The target is a DUF1844 domain-containing protein from unclassified Candidatus Omnitrophota.

Target sequence: MEASFSLFITGLMMEALLSLGELEHPVTHKKESNFQHAKLLIDTLEMLHKKTRNNLSKDEEEALNSVLYDLRMRFVSKVSEGDNK

Starting antibody Fv, numbered sequentially along each chain: VH: DVQLQESGPSLVKPSQTLSLTCSVTGDSKNLYLVSWIRKFPGNRLEYMGYVYDSGSAYYNPSLKSRISITRDTSKNQYYLDLNSVTTEDTATYYCANGELEYWGQGTLVTVSA VL: DIVLTQSPATLSVTPGNSVSLSCRASQSVGKNLHWYQQKSHESPRLLIKAASKLESGIPSRFSGSGSGTDFTLSINSVETEDFGMYFCQQSGRPNQTFGGGTKLEIK

This is the structural model for those sequences.
């Protein structure tokens, strides 16, 4: 197994999903949300996208764009649910 | 609830830039994405792209060389610029939120000499 | 791009009868398929999100099902206000796409 940009991005994605309450925390076995932290992780991925501009392979660029899109859409959905309660 | 409204010219000449504004009112605290969609004559809908609250944008690849989607947070306004238009860009243009749940009323833009 | 194929193109129904509208995706979109109604001179109205979740304010005679590539919008006991255009839309990819629509009209 080699260190790769894709593995690093996947790690950040998983942490964001935990913060969105999409995954159970491995210690507490509960889905817990921290939308402020989730937003920070999404914005961190966006910062990385900007810092790597013109330096990603086609596959890396597509993967990062997909991760950002998916997380942004989940974030919007989750904050909308909380606001409606 | 949030309310969106499109504004801009109804007639644009070929080769010019189409510029539209989406004005947002009401409860916009969870409006993190604004999308632009257009409906051609004959009922075909096309997703054009979005802008995220940071200012980052996504553009439909078929439009990528001609489109710009931007925002001004101080005015709660979102902008669509489409360069080098042709008669094939005649459509009703809508802005909407990220889940496409809230839509503006739409504005018909005709591209004609 | 993911192509969404809606069938039938036109569906004629007598009010009170039930109908089903089909949407097929060229690639899997999971549950990221949404249904809209659009009447003449109106903006699209979200009916069903995430394949099966009924939006607030939408009558319970509307329901959605499916996952992956094959999706259905069902309307039990069609009412006169239900006539108009119906579109499916996928959000599984950043380049979101819409189906060509099904026109629901009175028989």
């Amino acid at each position: 197994m080699e260190a790769s940009f894709s593995l690093f991005i996947t790690g950040l994605m998983m942490e964001a999903l935990l913060s969105l309450g999409e995954l159970e925390h491995p210690v507490t076995h509960k889905k817990e949300s921290n939308f402020q932290h989730a937003k920070l992780l999404i914005d961190t991925l966006e910062m990385l996208h900007k810092k790597t501009r013109n330096n990603l392979s086609k596959d890396e660029e597509e993967a990062l764009n997909s991760v950002l899109y998916d997380l942004r859409m989940r974030f919007v959905s989750k904050v909308s649910e909380g606001d409606n309660k | 609830d949030v309310q969106l409204q499109e504004s801009g010219p109804s007639l644009v000449k070929p080769s010019q830039t189409l510029s539209l504004t989406c004005s947002v009112t009401g409860d916009s605290k969870n409006l993190y994405l604004v999308s632009w969609i257009r409906k051609f004559p004959g009922n075909r809908l096309e997703y054009m792209g979005y802008v995220y609250d940071s200012g980052s944008a996504y553009y439909n690849p078929s439009l990528k060389s001609r489109i710009s989607i931007t925002r001004d947070t101080s005015k709660n306004q979102y902008y669509l610029d489409l360069n080098s238009v042709t008669t094939e860009d005649t459509a009703t243009y809508y802005c909407a939120n990220g889940e496409l749940e809230y839509w503006g009323q739409g504005t018909l833009v005709t591209v004609s000499a | 791009d993911i192509v969404l194929t809606q069938s039938p193109a036109t569906l004629s129904v007598t009010p009170g009868n039930s109908v089903s509208l089909s949407c097929r995706a060229s690639q899997s979109v999971g549950k990221n398929l949404h249904w809209y109604q659009q009447k003449s001179h109106e903006s699209p109205r979200l009916l069903i999100k995430a394949a099966s979740k009924l939006e607030s304010g939408i009558p319970s005679r509307f329901s959605g099902s499916g996952s992956g590539t094959d999706f259905t919008l069902s309307i039990n006991s069609v009412e006169t206000e239900d006539f108009g255009m119906y579109f499916c839309q996928q959000s599984g990819r950043p380049n979101q796409t819409f189906g060509g629509g099904t026109k629901l009209e009175i028989k």

All structures and binding effects described here are computed predictions, not measurements.

## Light-chain P94T

Light-chain P94T appears detrimental to predicted binding relative to the baseline, the best design so far. In CDR-L3, P94 packs against target Y69, whereas the threonine variant cannot be placed reliably on the target. A branched, polar side chain may fit poorly beside this aromatic ring.

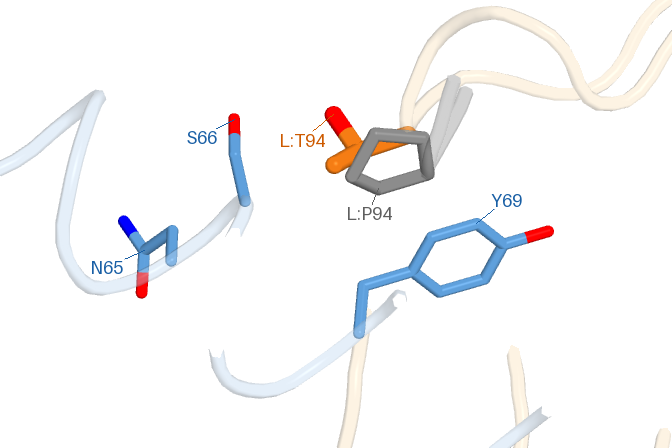
Light-chain P94T overlaid on the baseline pose, with the old side chain gray, the new one orange, and target N65, S66 and Y69 blue. These views use one predicted model apiece and draw its polar contacts as dashes; the text counts only contacts that most of the models share.

## Light-chain G92D

The G92D variant's predicted affinity is much lower than the baseline's. Light-chain G92 only grazes target Y69, yet aspartate leaves the binding mode uncertain. The contacts do not explain so large a loss.

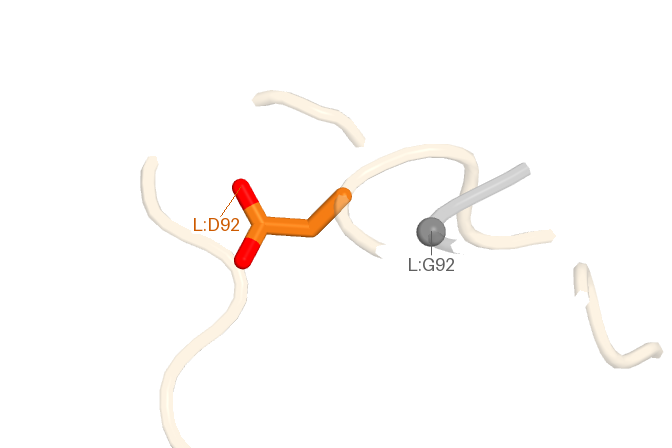
Light-chain G92D, with no target residue near enough to draw.

## Light-chain G92Y

G92Y in CDR-L3 strongly disfavors modelled binding, again yielding no dependable complex. Since an acidic and an aromatic side chain both fare badly, the loop may need a backbone conformation that glycine adopts most easily.

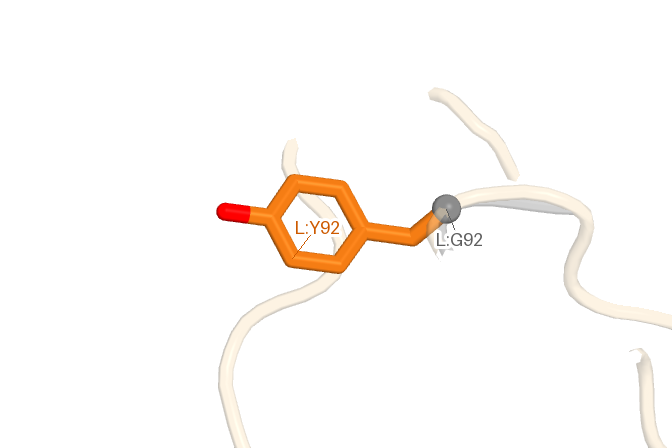
Light-chain G92Y overlaid on the baseline pose, with no target residue near enough to draw.

## Heavy-chain Y50H

The Y50H variant's computed affinity sinks far below the baseline. Heavy-chain Y50, in CDR-H2, rests against target Y69; with histidine, no convincing arrangement emerges. The smaller, more polar ring may be unable to reproduce that packing.

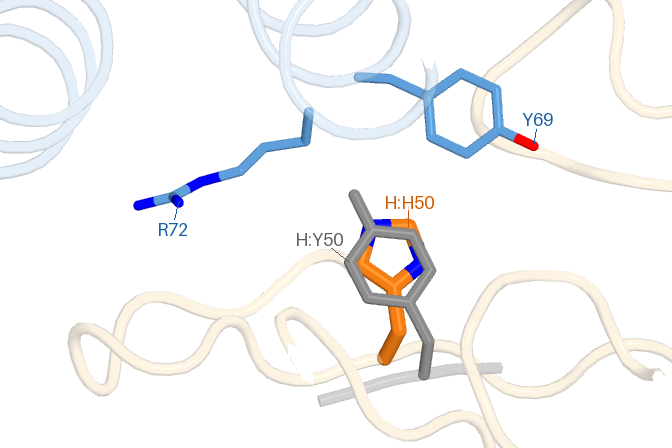
Heavy-chain Y50H with target Y69 and R72.

## Heavy-chain Y32I

Y32I appears highly detrimental to predicted binding. Heavy-chain Y32, in CDR-H1, lies against target K39, F75 and V79, while the isoleucine variant has no well-defined pose. Hydrophobicity alone seems insufficient, perhaps because spanning these residues takes a long, flat side chain.

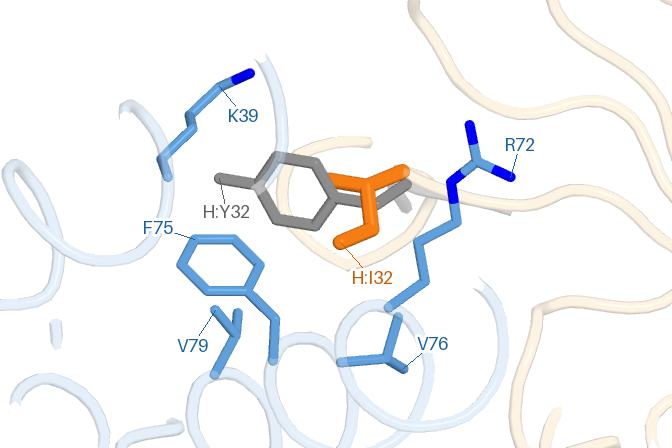
Heavy-chain Y32I with target K39, R72, F75, V76 and V79.

## Heavy-chain E99L

The E99L variant's predicted affinity is higher than the baseline's. In CDR-H3, both glutamate and leucine pack against target V76 and S77. Leucine plausibly suits this uncharged patch because it covers the valine without partly burying a charge. Although heavy-chain N30 loses its packing with target V79, E99L joins the baseline.

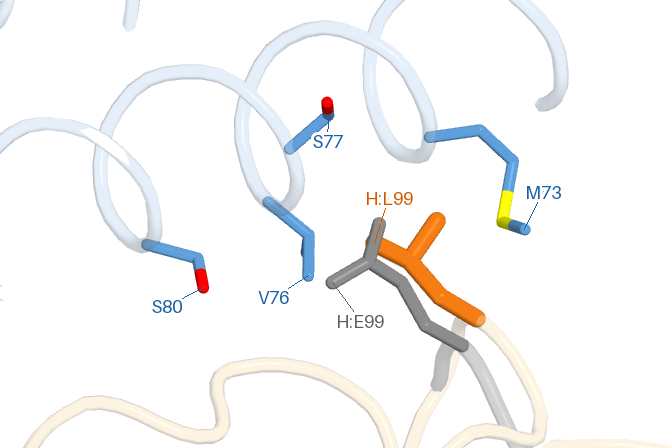
Heavy-chain E99L with target M73, V76, S77 and S80.

## Heavy-chain L33R

L33R in CDR-H1 strongly disfavors modelled binding. Heavy-chain L33 lightly brushes target R72, M73 and V76, and with arginine the complex is no longer predicted reliably. A long, positive side chain may crowd this partly nonpolar site and repel target R72.

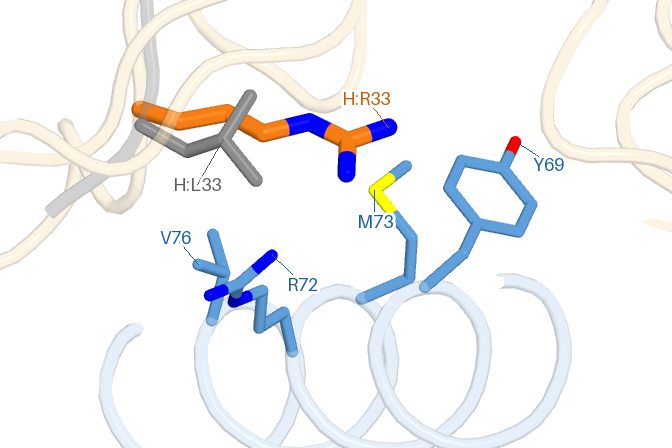
Heavy-chain L33R overlaid on the baseline pose, with target Y69, R72, M73 and V76.

## Light-chain Q96L

The Q96L variant's computed affinity falls below the baseline. Light-chain Q96, in CDR-L3, hydrogen-bonds to target Y69, whereas leucine can only pack against it. Heavy-chain N30 regains contact with target V79, but this apparently does not repay the lost polar interaction.

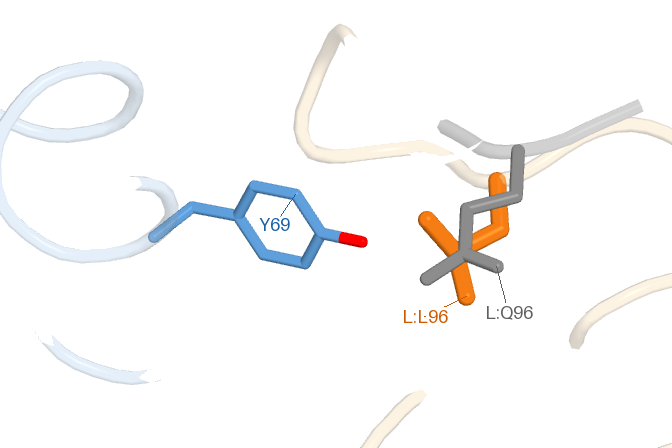
Light-chain Q96L with target Y69.

## Light-chain R93T

R93T appears inconsequential for predicted binding. Light-chain R93, in CDR-L3, has only marginal contact with target Y69. Threonine forms a backbone hydrogen bond to that residue, and heavy-chain L33 gains packing with target M73. These added contacts bring no evident advantage, and the baseline keeps arginine.

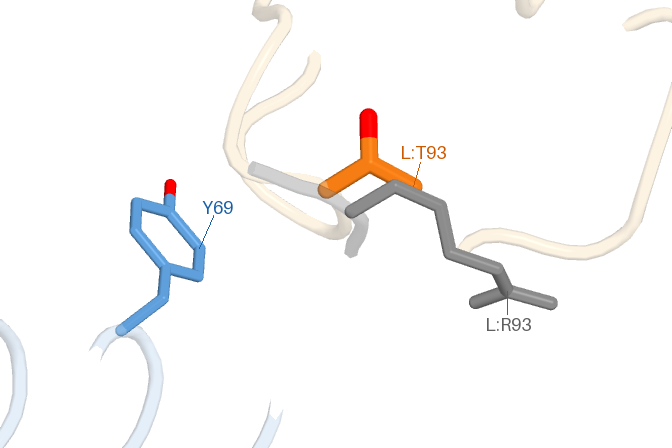
Light-chain R93T with target Y69.

## Heavy-chain Y32A

The Y32A variant's predicted affinity is far lower than the baseline's. Alanine removes the ring that covers target K39, F75 and V79, and no trustworthy pose remains. That ring probably helps anchor the heavy chain.

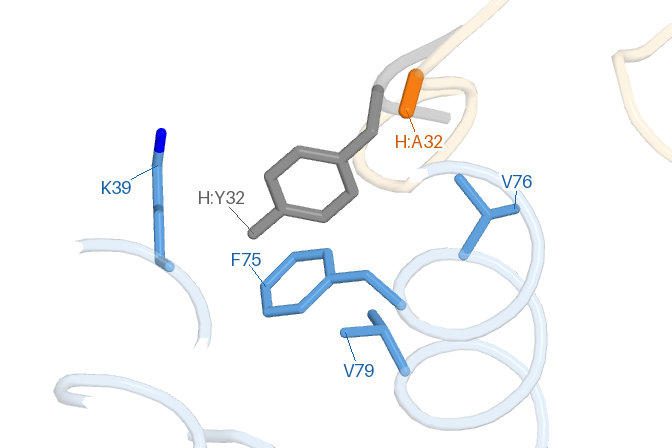
Heavy-chain Y32A with target K39, F75, V76 and V79.

## Light-chain P94G

P94G in CDR-L3 disfavors modelled binding. Proline packs against target Y69, but glycine makes no persistent contact with the target. Having no side chain, it offers little nonpolar surface and may also loosen the loop.

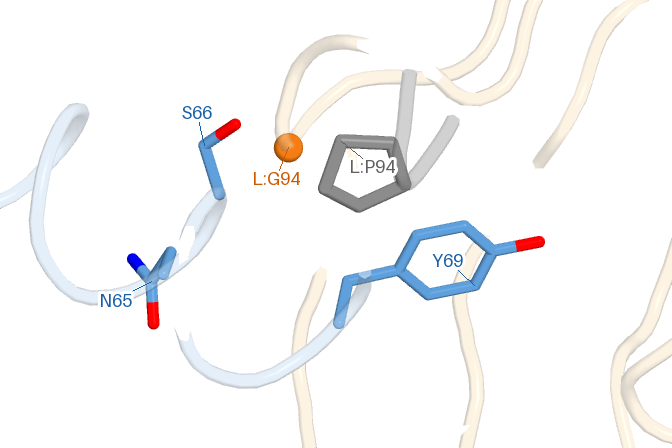
Light-chain P94G with target N65, S66 and Y69.

## Heavy-chain Y52W

The Y52W variant's computed affinity rises above the baseline. In CDR-H2, Y52 packs against target R72 alone. Tryptophan keeps that contact, extends to target K39, I42 and F75, and hydrogen-bonds to target D43. The larger indole seems well matched to this site, offering a broad nonpolar face together with a hydrogen-bond donor.

Elsewhere in the heavy chain, K29 gains a salt bridge to target D83, N30 again packs against target V79, and S56 loses its hydrogen bond to target E46. Y52W is carried forward alongside E99L.

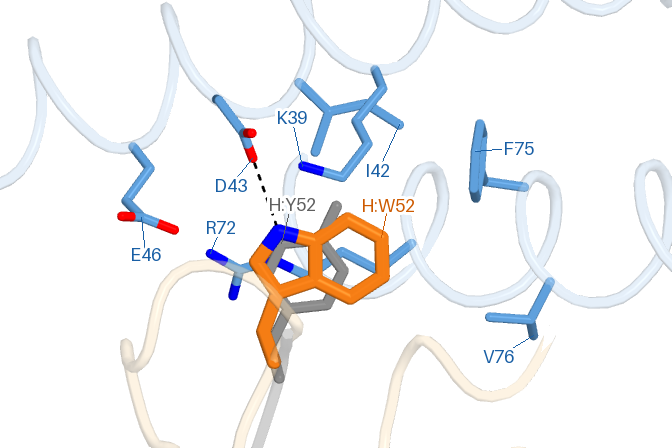
Heavy-chain Y52W with target K39, I42, D43, E46, R72, F75 and V76.

## Heavy-chain Y32Q

Y32Q appears detrimental to predicted binding. Glutamine retains tyrosine's contact with target F75 but not those with K39 and V79, and heavy-chain N30 also loses target V79. A flexible amide seems to replace only part of the ring's surface.

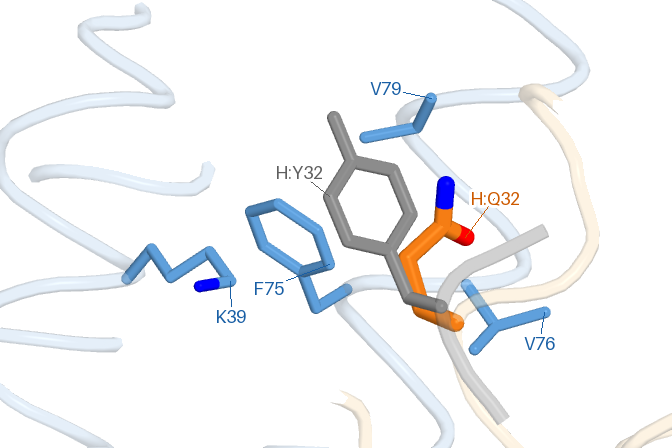
Heavy-chain Y32Q with target K39, F75, V76 and V79.

## Heavy-chain Y32N

The Y32N variant's predicted affinity is lower than the baseline's. Asparagine likewise packs only against target F75. Heavy-chain N30 loses target V79, and heavy-chain K29 loses its salt bridge to target D83. Y32 may therefore support the neighboring loop contacts as well as making its own.

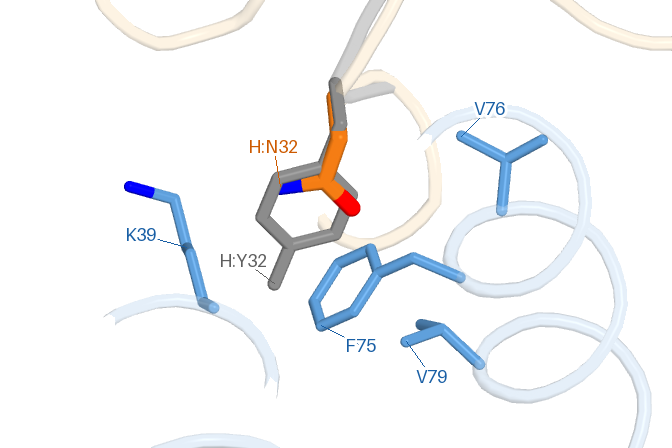
Heavy-chain Y32N with target K39, F75, V76 and V79.

## Light-chain P94A

P94A in CDR-L3 favors modelled binding. Alanine preserves proline's packing against target Y69, and light-chain R93 gains a backbone hydrogen bond to the same residue. A methyl group may supply the contact that glycine lacks, without threonine's branching or proline's backbone constraint, though those comparisons involve earlier baselines. P94A is retained.

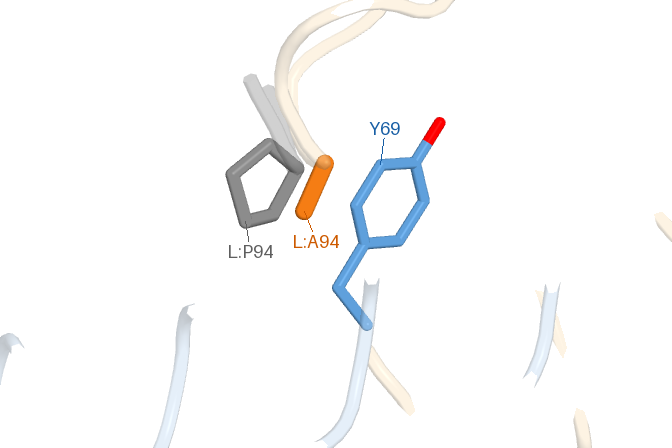
Light-chain P94A with target Y69.

## Heavy-chain S56E

The S56E variant's computed affinity stays about level with the baseline. In CDR-H2, both serine and glutamate pack against target E46. Glutamate adds a salt bridge to target R72 but brings its negative charge close to E46, while heavy-chain N30 loses its hydrogen bond to target D83. Gains and losses plausibly cancel, and serine stays.

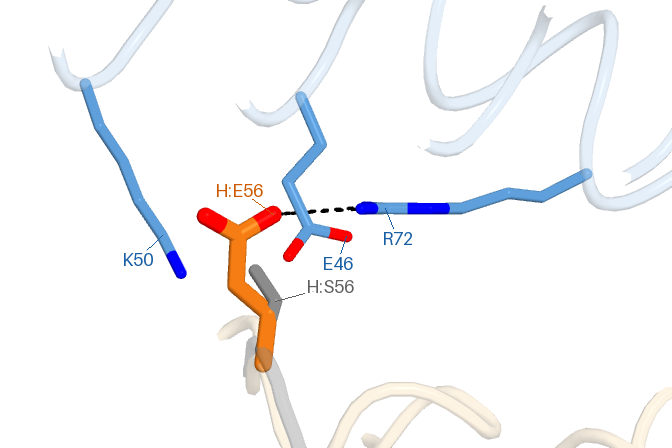
Heavy-chain S56E with target E46, K50 and R72.

## Light-chain R93F

R93F appears to make little difference to predicted binding. The backbone hydrogen bond from light-chain R93 to target Y69 gives way to a glancing contact. With threonine also neutral, neither this bond nor the side chain seems decisive. The baseline is unchanged.

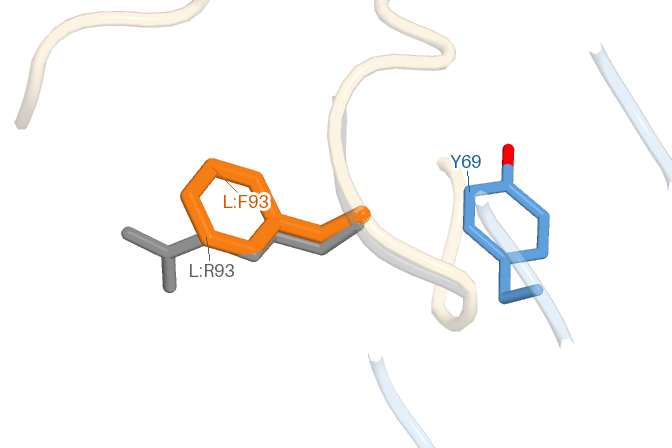
Light-chain R93F with target Y69.

## The resulting design

The best design combines heavy-chain Y52W and E99L with light-chain P94A. It is predicted to bind far better than the starting antibody, with a confidently modelled interface.

Final sequence: VH: DVQLQESGPSLVKPSQTLSLTCSVTGDSKNLYLVSWIRKFPGNRLEYMGYVWDSGSAYYNPSLKSRISITRDTSKNQYYLDLNSVTTEDTATYYCANGLLEYWGQGTLVTVSA VL: DIVLTQSPATLSVTPGNSVSLSCRASQSVGKNLHWYQQKSHESPRLLIKAASKLESGIPSRFSGSGSGTDFTLSINSVETEDFGMYFCQQSGRANQTFGGGTKLEIK

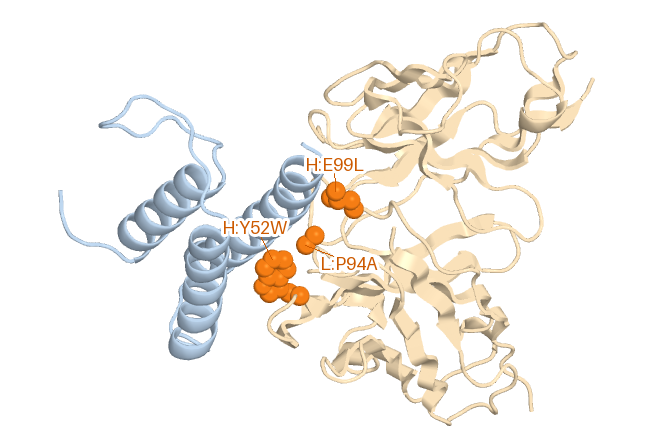
The final complex, with the target pale blue, the antibody pale orange and the substituted side chains as orange spheres.

## What the target asks of a binder

The predictions favor large aromatic side chains on the helical surface around target K39 and F75: tyrosine at heavy-chain 32, reaching target V79, and tryptophan at heavy-chain 52, reaching target I42, D43 and R72. Against target V76 and S77, they prefer leucine to glutamate at heavy-chain 99. At target Y69, they favor tyrosine at heavy-chain 50, a small nonpolar alanine at light-chain 94 and a hydrogen-bonding glutamine at light-chain 96.

Heavy-chain K29 and N30 add polar contacts with target D83, as do heavy-chain D53 with target K39 and heavy-chain S54 with target E46, although none is tested by substitution. Light-chain 93 and heavy-chain 56 tolerate the replacements tried.

The predictions argue against shrinking heavy-chain Y32 or Y50, placing arginine at heavy-chain 33, or replacing light-chain G92. In the light chain, they also disfavor threonine or glycine at 94, and trading the hydrogen bond at 96 for nonpolar packing.